Nanobody design against a Cytophagales ABC transporter ATPase

The target is the ATPase component of an ABC-type multidrug transport system from Cytophagales.

Target sequence: MEIRLEHLSKRYSNKEWIFKDLSYTFETGERIAIIGNNGSGKSTLLRTIGGMSLPSSGHVHYLDKDTSIHEDELIRHITFASPYLELIEDFTLMEMLSFHFKFKLIRKQISHKELIRLMYFEGHENKLIKNFSSGMKQRLKLALAFHTEASVVLLDEPGSNLDQTGFNWYLQQLDALPSQTITIIASNQKEEYQSCNRIIDLSVPLGK

Starting nanobody, numbered sequentially like the target: EVQLVESGGGLVQAGGSLRLSCVASGINIASLLLAWYRQPPGNERDWVATILGKITGYADSVKGRFTVSRDNAKNTLYLQMNSLEPEDTATYYCWDGYHNIWGQGTLVTVSS

The two are predicted to dock like this:
């Protein structure tokens, strides 16, 4: 799996460019951080890489062993955890898992019961998600991203709303991802991305 | 930036059919998690159908009667509703699960 950015630029209306003329290649097994000040366009770049937002100009290419991935198959390769991947808060935990895994494959074919245990949610199977704390909601979003079968994992501010126990859990789950996984983390908190080996800093042009 | 606009609602007799449309702007729907929800009068919003890539899913109450589809060239999500019953009366909303954006809704009334 490879993702190539070719002269990628994005702005909304006549406003300043969020990012301009970005060329970059994400290769199998890489862990990359996107950093920059709040409002610098980290989430926008992450969504554009994920194929959820259109660039203003330039291209994003998705390759599997030098073969282009068809647009409708892209969703089988990419999973995304962000503030905008909203949980269906009127669902119970079990309903949300059943819903999500109707569309996606669970990684390593573990059971829903085992996934609940990994999230520390035993006993909450019938609890409405709207009654979850912000930390529980964040942990659920991350668990869905980490345990969905995918070649690419996109994380937007993954440590947000987590206490120390939840943050340590996040780090353990991140480290357990397969070595071939491309992982892209949009963050301003170094502890969230300390395992990343490359950085894209949106406060400077790429490649400097 | 992303907007969803539903249309096609109206009054229909029980047993009839109706096709809802949801036009998206500012985004390419081909890779989105898209769904239809409905809110019956005086009730909570209920999940109806979802499409993600080529994979679809339906609530038990609508299976075999409703079909979700999309036209990527028109950037439009559809809900074909057949064999309508009075309990299908609701405001129908389309939803983009990646941006958490809802349309304004279109009212469907099924008379007995």
């Amino acid at each position: 799996m490879e993702i190539r950015l070719e002269h990628l630029s994005k702005r909304y209306s006549n406003k300043e460019w969020i990012f301009k003329d970005l060329s970059y290649t994400f290769e199998t097994g890489e862990r990359i951080a996107i950093i920059g000040n709040n409002g610098s366009g980290k989430s926008t770049l992450l969504r554009t890489i994920g194929g959820m937002s259109l660039p203003s100009s330039g291209h994003v290419h998705y390759l599997d062993k030098d073969t282009s991935i068809h647009e409708d198959e892209l969703i089988r390769h990419i999973t995304f955890a962000s503030p905008y991947l909203e949980l269906i808060e009127d669902f119970t935990l079990m309903e949300m898992l059943s819903f999500h895994f109707k569309f996606k494959l669970i990684r390593k074919q573990i059971s829903h019961k085992e996934l609940i245990r990994l999230m520390y949610f035993e006993g909450h199977e019938n609890k409405l998600i709207k009654n979850f704390s912000s930390g529980m909601k964040q942990r659920l979003k991350l668990a869905l991203a980490f345990h969905t079968e995918a070649s690419v994992v996109l994380l937007d501010e993954p440590g947000s709303n987590l206490d120390q126990t939840g943050f340590n859990w996040y780090l353990q789950q991140l480290d357990a991802l397969p070595s071939q996984t491309i992982t892209i983390i949009a963050s301003n908190q170094k502890e969230e991305y300390q395992s990343c080996n490359r950085i894209i800093d949106l406060s400077v042009p790429l490649g400097k | 930036e992303v907007q969803l606009v539903e249309s096609g609602g109206g009054l229909v007799q029980a047993g009839g059919s109706l096709r809802l449309s949801c036009v998206a702007s500012g985004i390419n729907i081909a890779s989105l998690l898209l769904a239809w929800y409905r809110q019956p009068p005086g009730n909570e919003r209920d999940w109806v159908a979802t499409i993600l890539g080529k994979i679809t899913g339906y609530a038990d109450s609508v299976k075999g009667r409703f079909t979700v589809s999309r036209d990527n060239a028109k950037n439009t999500l559809y809900l074909q509703m057949n064999s309508l019953e009075p309990e299908d009366t609701a405001t129908y909303y389309c939803w983009d699960g990646y941006h958490n954006i809802w349309g304004q809704g279109t009212l469907v009334t099924v008379s007995s």

All structures and effects here come from comparing computed models, and none is measured.

The first variant changes G to H at position 53, G to A at 97 and N to L at 100, and is predicted to underperform the starting binder, which remains the template. Originally, binder G53 grazes target D72 and I75, G97 skirts the target's Y84–E86 loop, and N100 rests against E86. Replacing the glycines may crowd these spots, but the variant cannot be placed reliably enough to tell.

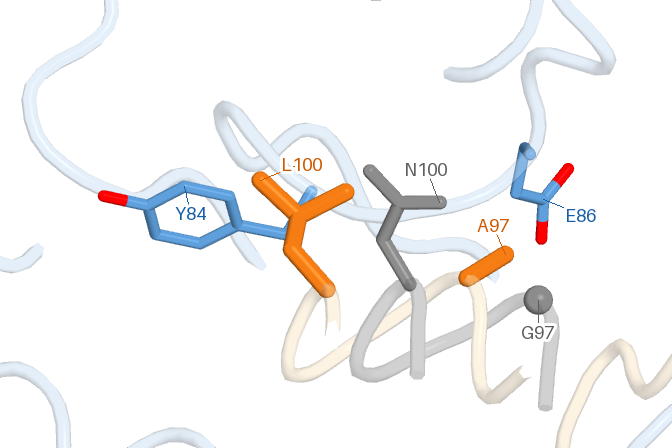
N to L at position 100 and G to A at 97 near target Y84 and E86, with old side chains gray, new ones orange and target residues blue. Throughout, dashed lines are the polar contacts of just the one model drawn; the text counts only contacts that most of the models share.

With G to W at position 97 and Y to F at 98, the binder is predicted to bind worse. In the template, Y98 lies against target M52 and L85. The variant's placement is uncertain, though tryptophan may be too bulky so close to the target's loop.

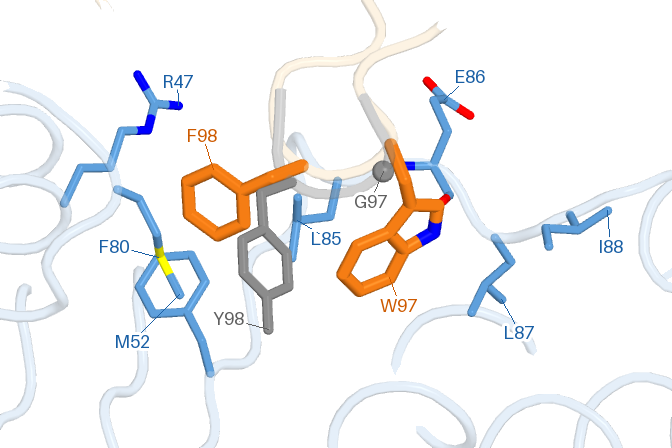
Y to F at position 98 and G to W at 97 near target R47, M52, F80 and L85–I88.

Next come A to R at position 30, I to V at 55 and N to V at 100, giving a much tighter predicted binder. Where A30 only touched target E71, arginine forms salt bridges with both E71 and D72. Position 55 extends its contact from target F103 to F99 and K102, and V100 adds target L85 to E86. Charge pairing and broader nonpolar contact could both help, although binder N28 loses its hydrogen bond to E71. This variant becomes the template.

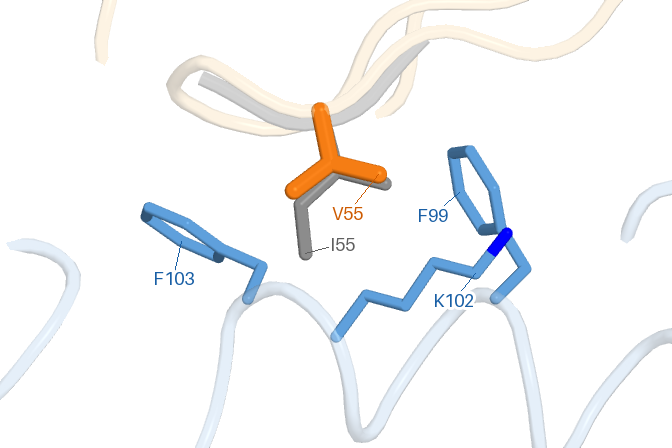
I to V at position 55 near target F99, K102 and F103, with the old binder laid onto the new pose.

Changing G to S at position 26, S to G at 31 and I to L at 51 greatly loosens the predicted hold. In the template, G26 shares a backbone hydrogen bond with target L54, S31 touches target M52, and I51 only brushes target F99. No dependable model of the complex emerges, so the cause is unresolved.

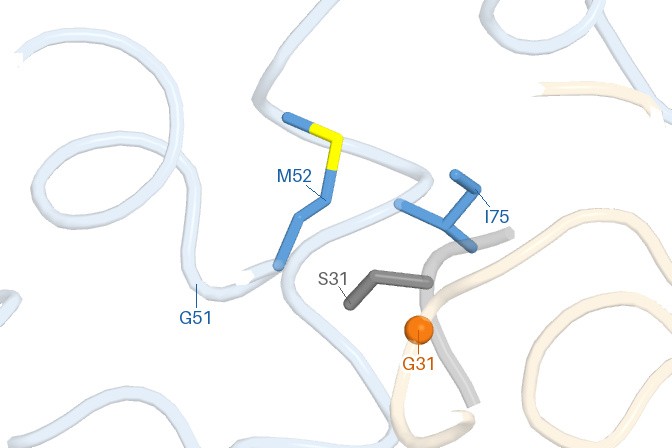
S to G at position 31 near target G51, M52 and I75.

Swapping G to K at position 57 and G to S at 97 is expected to leave a stronger binder. Glycine 57 hardly reached target F99, whereas lysine lies along F91, E95 and F99. Its long carbon chain plausibly suits the rings, and its charge the acidic neighbour. Serine 97 keeps the backbone hydrogen bond to target E86, and binder W95 gains a hydrogen bond to that residue. Both changes enter the template.

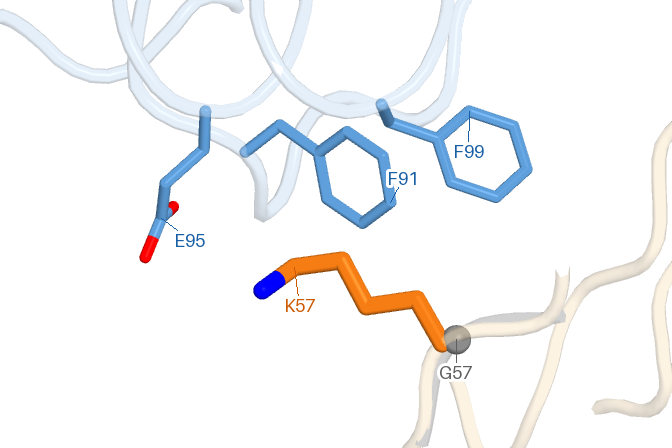
G to K at position 57 near target F91, E95 and F99.

The binder bearing G to I at position 26, L to V at 52 and Y to D at 98 is modelled to engage far less tightly than the template. I26 adds contact with target Y12, and V52 retains target F99 and F103. D98 gains a salt bridge to target R47 but gives up tyrosine's contacts with F80 and L85, while binder H99 loses its hydrogen bond to target S53. The charge pair may be poor compensation for the ring.

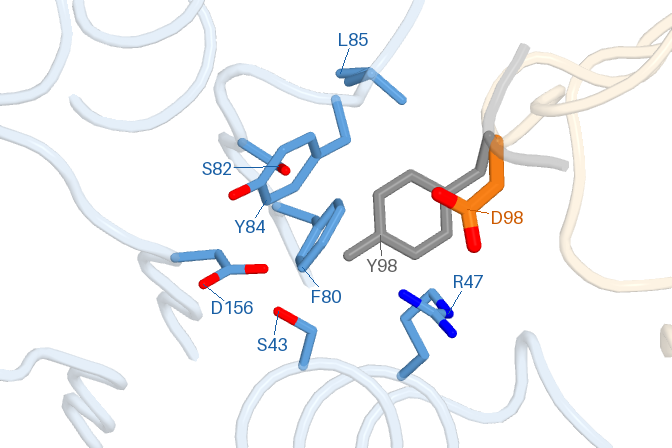
Y to D at position 98 near target R47, F80, Y84 and L85.

With N to L at position 28 and V back to N at 100, the binder is predicted to perform like the template, which stays. Leucine keeps the backbone hydrogen bond to target M52 and adds contact with L54. Either residue at 100 touches target E86, though binder W95 loses its hydrogen bond there. Both positions seem tolerant, unless the effects cancel.

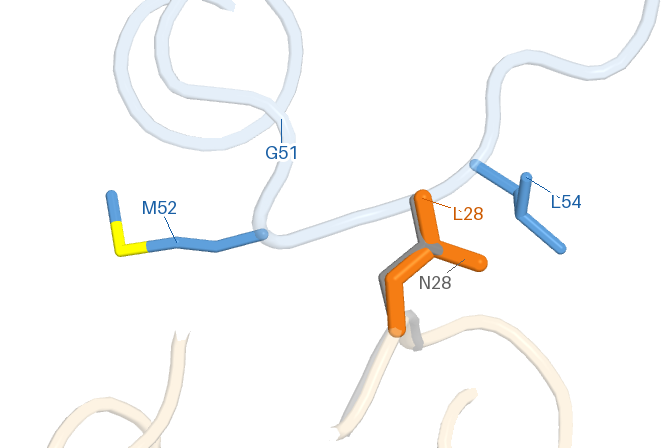
N to L at position 28 near target G51, M52 and L54.

Given S to E at position 31 and G to P at 53, the binder is expected to bind much worse. The template's S31 hydrogen-bonds to the backbone of target G51, and G53 grazes target F103. Glutamate cannot donate a hydrogen bond as serine does, and proline may distort CDR2, but the model is too uncertain to confirm either idea.

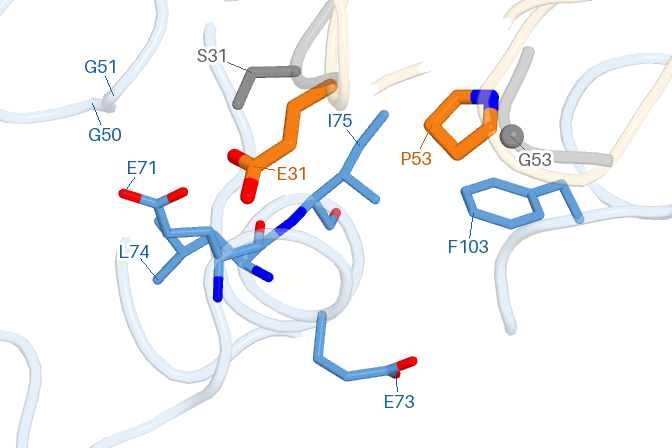
S to E at position 31 and G to P at 53, laid onto the template's pose near target G51, E71, I75 and F103.

The next pair is V to M at position 55 and H to Y at 99, and the result is a far looser predicted binder. Methionine still meets target F99, K102 and F103, and tyrosine keeps histidine's contact with target R47 and hydrogen bond to S53. Elsewhere, binder G26 loses its backbone bond to target L54. The contacts do little to explain so large a drop.

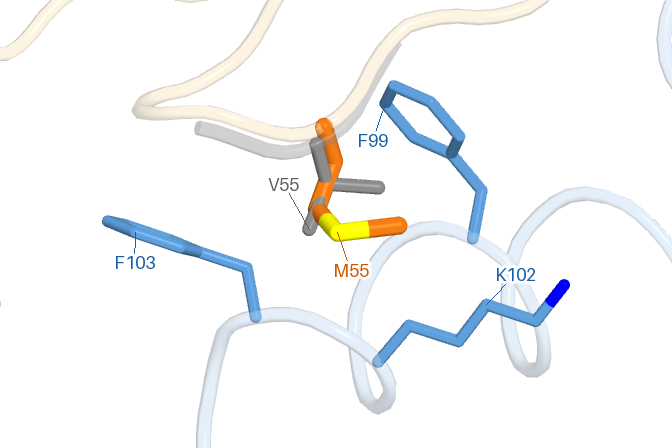
V to M at position 55 near target F99, K102 and F103.

Changing S to A at position 31 and T to Q at 50 makes the computed hold much looser. Alanine lacks the hydroxyl that bonds to target G51, and glutamine puts a longer polar group where threonine meets target F91 and F99. Either could matter, as the variant has no trustworthy placement.

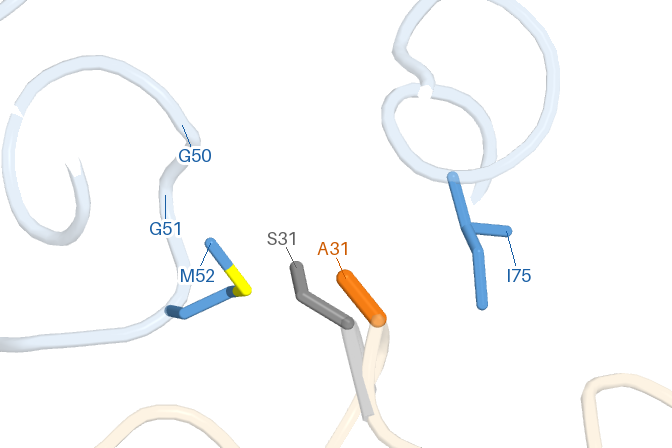
S to A at position 31, laid onto the template's pose near target G50, G51, M52 and I75.

Swapping G to I at position 26, I to L at 27 and L to R at 52 leaves a weaker predicted binder. I26 again reaches target Y12, and position 27 stays marginal. Arginine keeps leucine's contacts with target F99 and F103, but brings an unpaired charge to a nonpolar patch, a possible cost. Binder T50 also loses target F91, and H99 its bond to target S53.

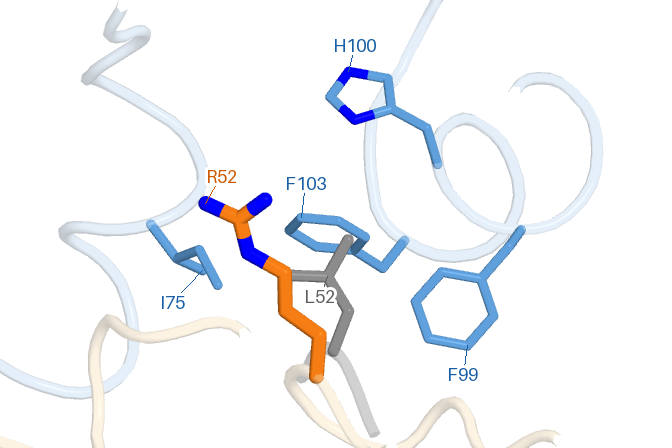
L to R at position 52 near target I75, F99, H100 and F103.

The binder bearing G to D at position 26 and K to L at 57 is expected to engage less tightly than the template. The backbone bond from 26 to target L54 survives. Leucine keeps target F91 and F99 but not E95, suggesting that lysine's reach or charge is useful. Binder W95 also loses its bond to target E86.

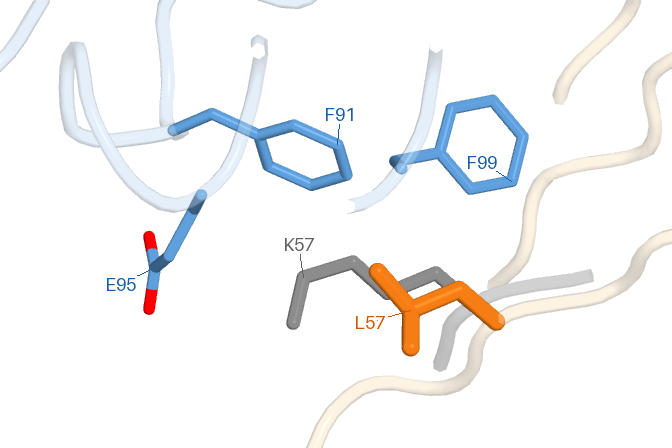
K to L at position 57 near target F91, E95 and F99.

With R to K at position 30 and S to A at 97, the binder is predicted to underperform the template. Lysine pairs with target E71 alone, where arginine's broader head also reaches D72. Alanine preserves the backbone bond to target E86. The missing salt bridge is the visible difference, but it is not tested separately.

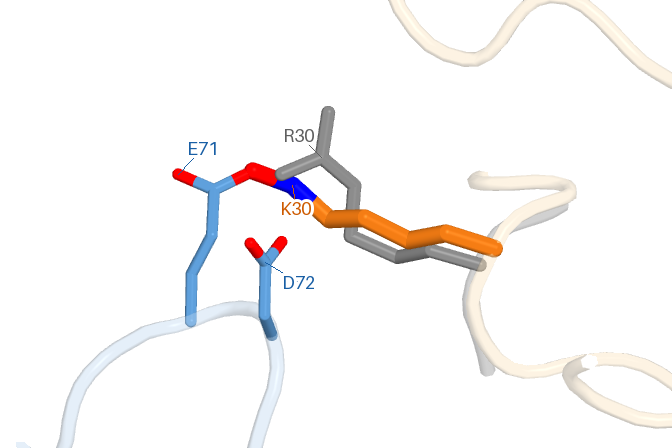
R to K at position 30 near target E71 and D72.

Given R to S at position 30 and V to A at 55, the binder is predicted to bind about the same, and the template stays. Serine forfeits the salt bridges to target E71 and D72, and alanine keeps target F99 and K102 but loses F103. Meanwhile, binder L33 and T50 gain target I88, and the T56 backbone bonds to target K102. These gains may compensate, so the salt bridges look dispensable in this setting.

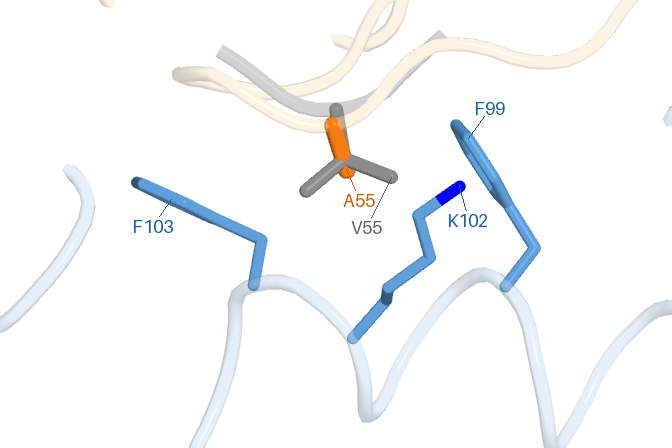
V to A at position 55 near target F99, K102 and F103.

Next are S to Y at position 31 and L to Y at 33, giving a binder predicted to be about as tight as the template, which is kept. Y31 trades serine's bond to target G51 for one to the E71 backbone, and touches G51, M52, L74 and I75. Y33 keeps target F99, adds I88 and M96, and hydrogen-bonds to H100. Losses may offset this: binder G26 parts from target L54, W47 from I88, and T50 from F91.

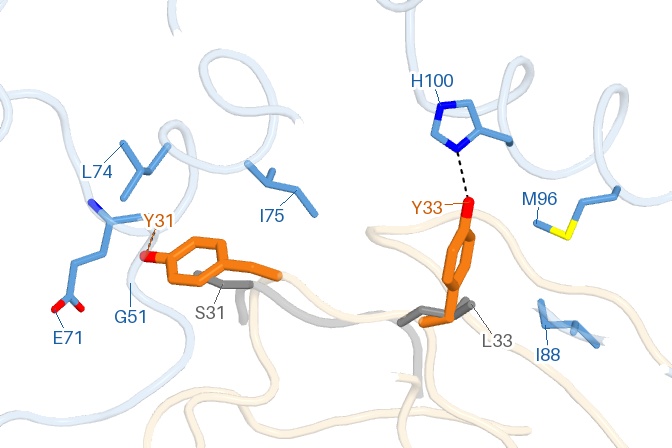
S to Y at position 31 and L to Y at 33 near target G51, E71, L74, I75, I88, M96 and H100.

Changing L to T at position 52 and K to R at 57 loosens the predicted hold. Arginine keeps lysine's contacts and adds a salt bridge to target E95. Threonine still touches target F99 and F103, but being smaller and more polar, it may cover them less well. The contacts alone do not explain the decline.

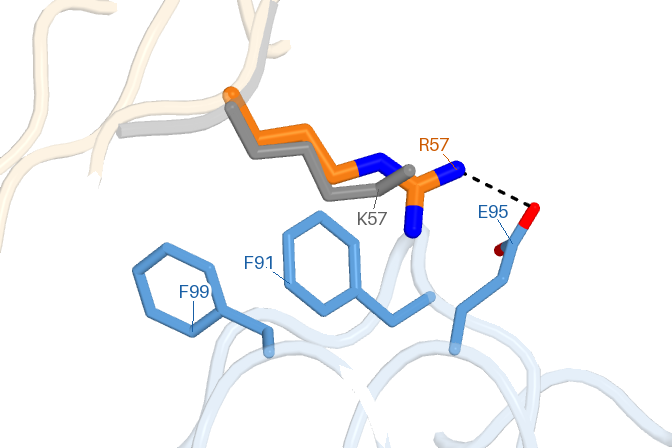
K to R at position 57 near target F91, E95 and F99.

Swapping W to L at position 95 and Y to D at 98 is expected to leave a much weaker binder. The template's W95 hydrogen-bonds to target E86 and rests against E86 and I88, while Y98 covers target F80 and L85. The variant cannot be positioned with confidence, possibly because both rings are gone.

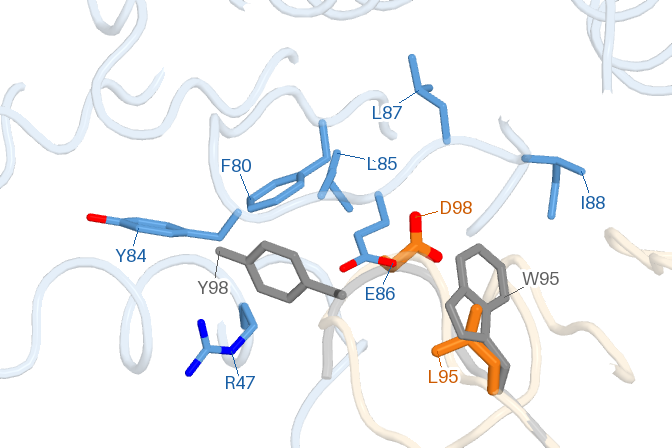
W to L at position 95 and Y to D at 98, laid onto the template's pose near target R47, F80 and Y84–I88.

The binder bearing L to E at position 32 and V to W at 55 is modelled to engage far less tightly than the template. L32 normally meets target M52, and V55 sits against target F99, K102 and F103. A charge beside methionine and excess bulk at 55 are plausible causes, though the complex is too poorly defined to say.

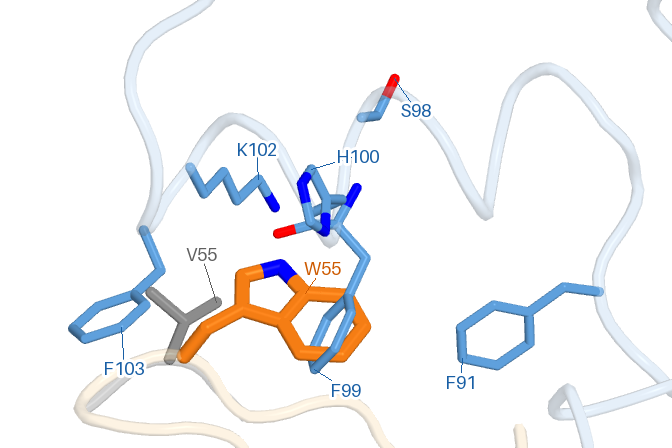
V to W at position 55, laid onto the template's pose near target F91, F99, K102 and F103.

The best design overall is the template formed by the fifth variant, with R30, V55, K57, S97 and V100. It has a confidently modelled interface and is predicted to bind far better than the start.

Final sequence: EVQLVESGGGLVQAGGSLRLSCVASGINIRSLLLAWYRQPPGNERDWVATILGKVTKYADSVKGRFTVSRDNAKNTLYLQMNSLEPEDTATYYCWDSYHVIWGQGTLVTVSS

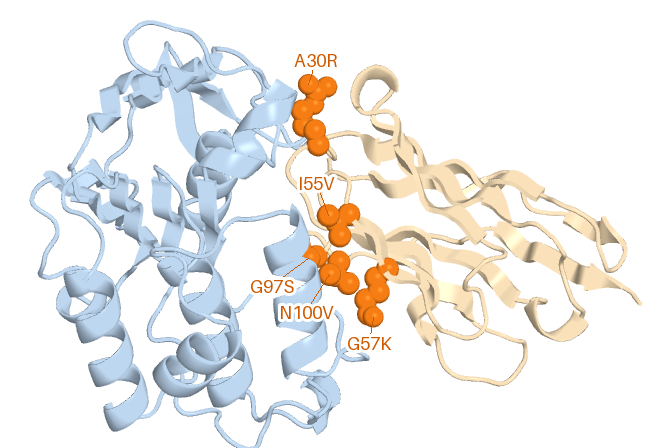
The final complex, with the target pale blue, the binder pale orange and side chains that differ from the start as orange spheres.

The predictions favor covering the target's F91, F99 and F103 patch with binder W47, T50, L52, a small nonpolar residue at 55, and lysine at 57, which also reaches target E95. Along target F80 and L85–I88, they favor aromatic W95 and Y98, with serine at 97 bonding through its backbone. Near target R47 and G51–L54, they favor G26, nonpolar L32, H99 and a hydroxyl-bearing residue at 31, either serine or tyrosine paired with Y33. Arginine at 30 suits target E71 and D72 but appears replaceable.

The models disfavor variants with bulk at 55, replacements for L52, or acidic residues at 31, 32 or 98, and extra contacts or salt bridges do not guarantee a predicted gain. Because every variant combines changes, these preferences for individual positions remain inferences.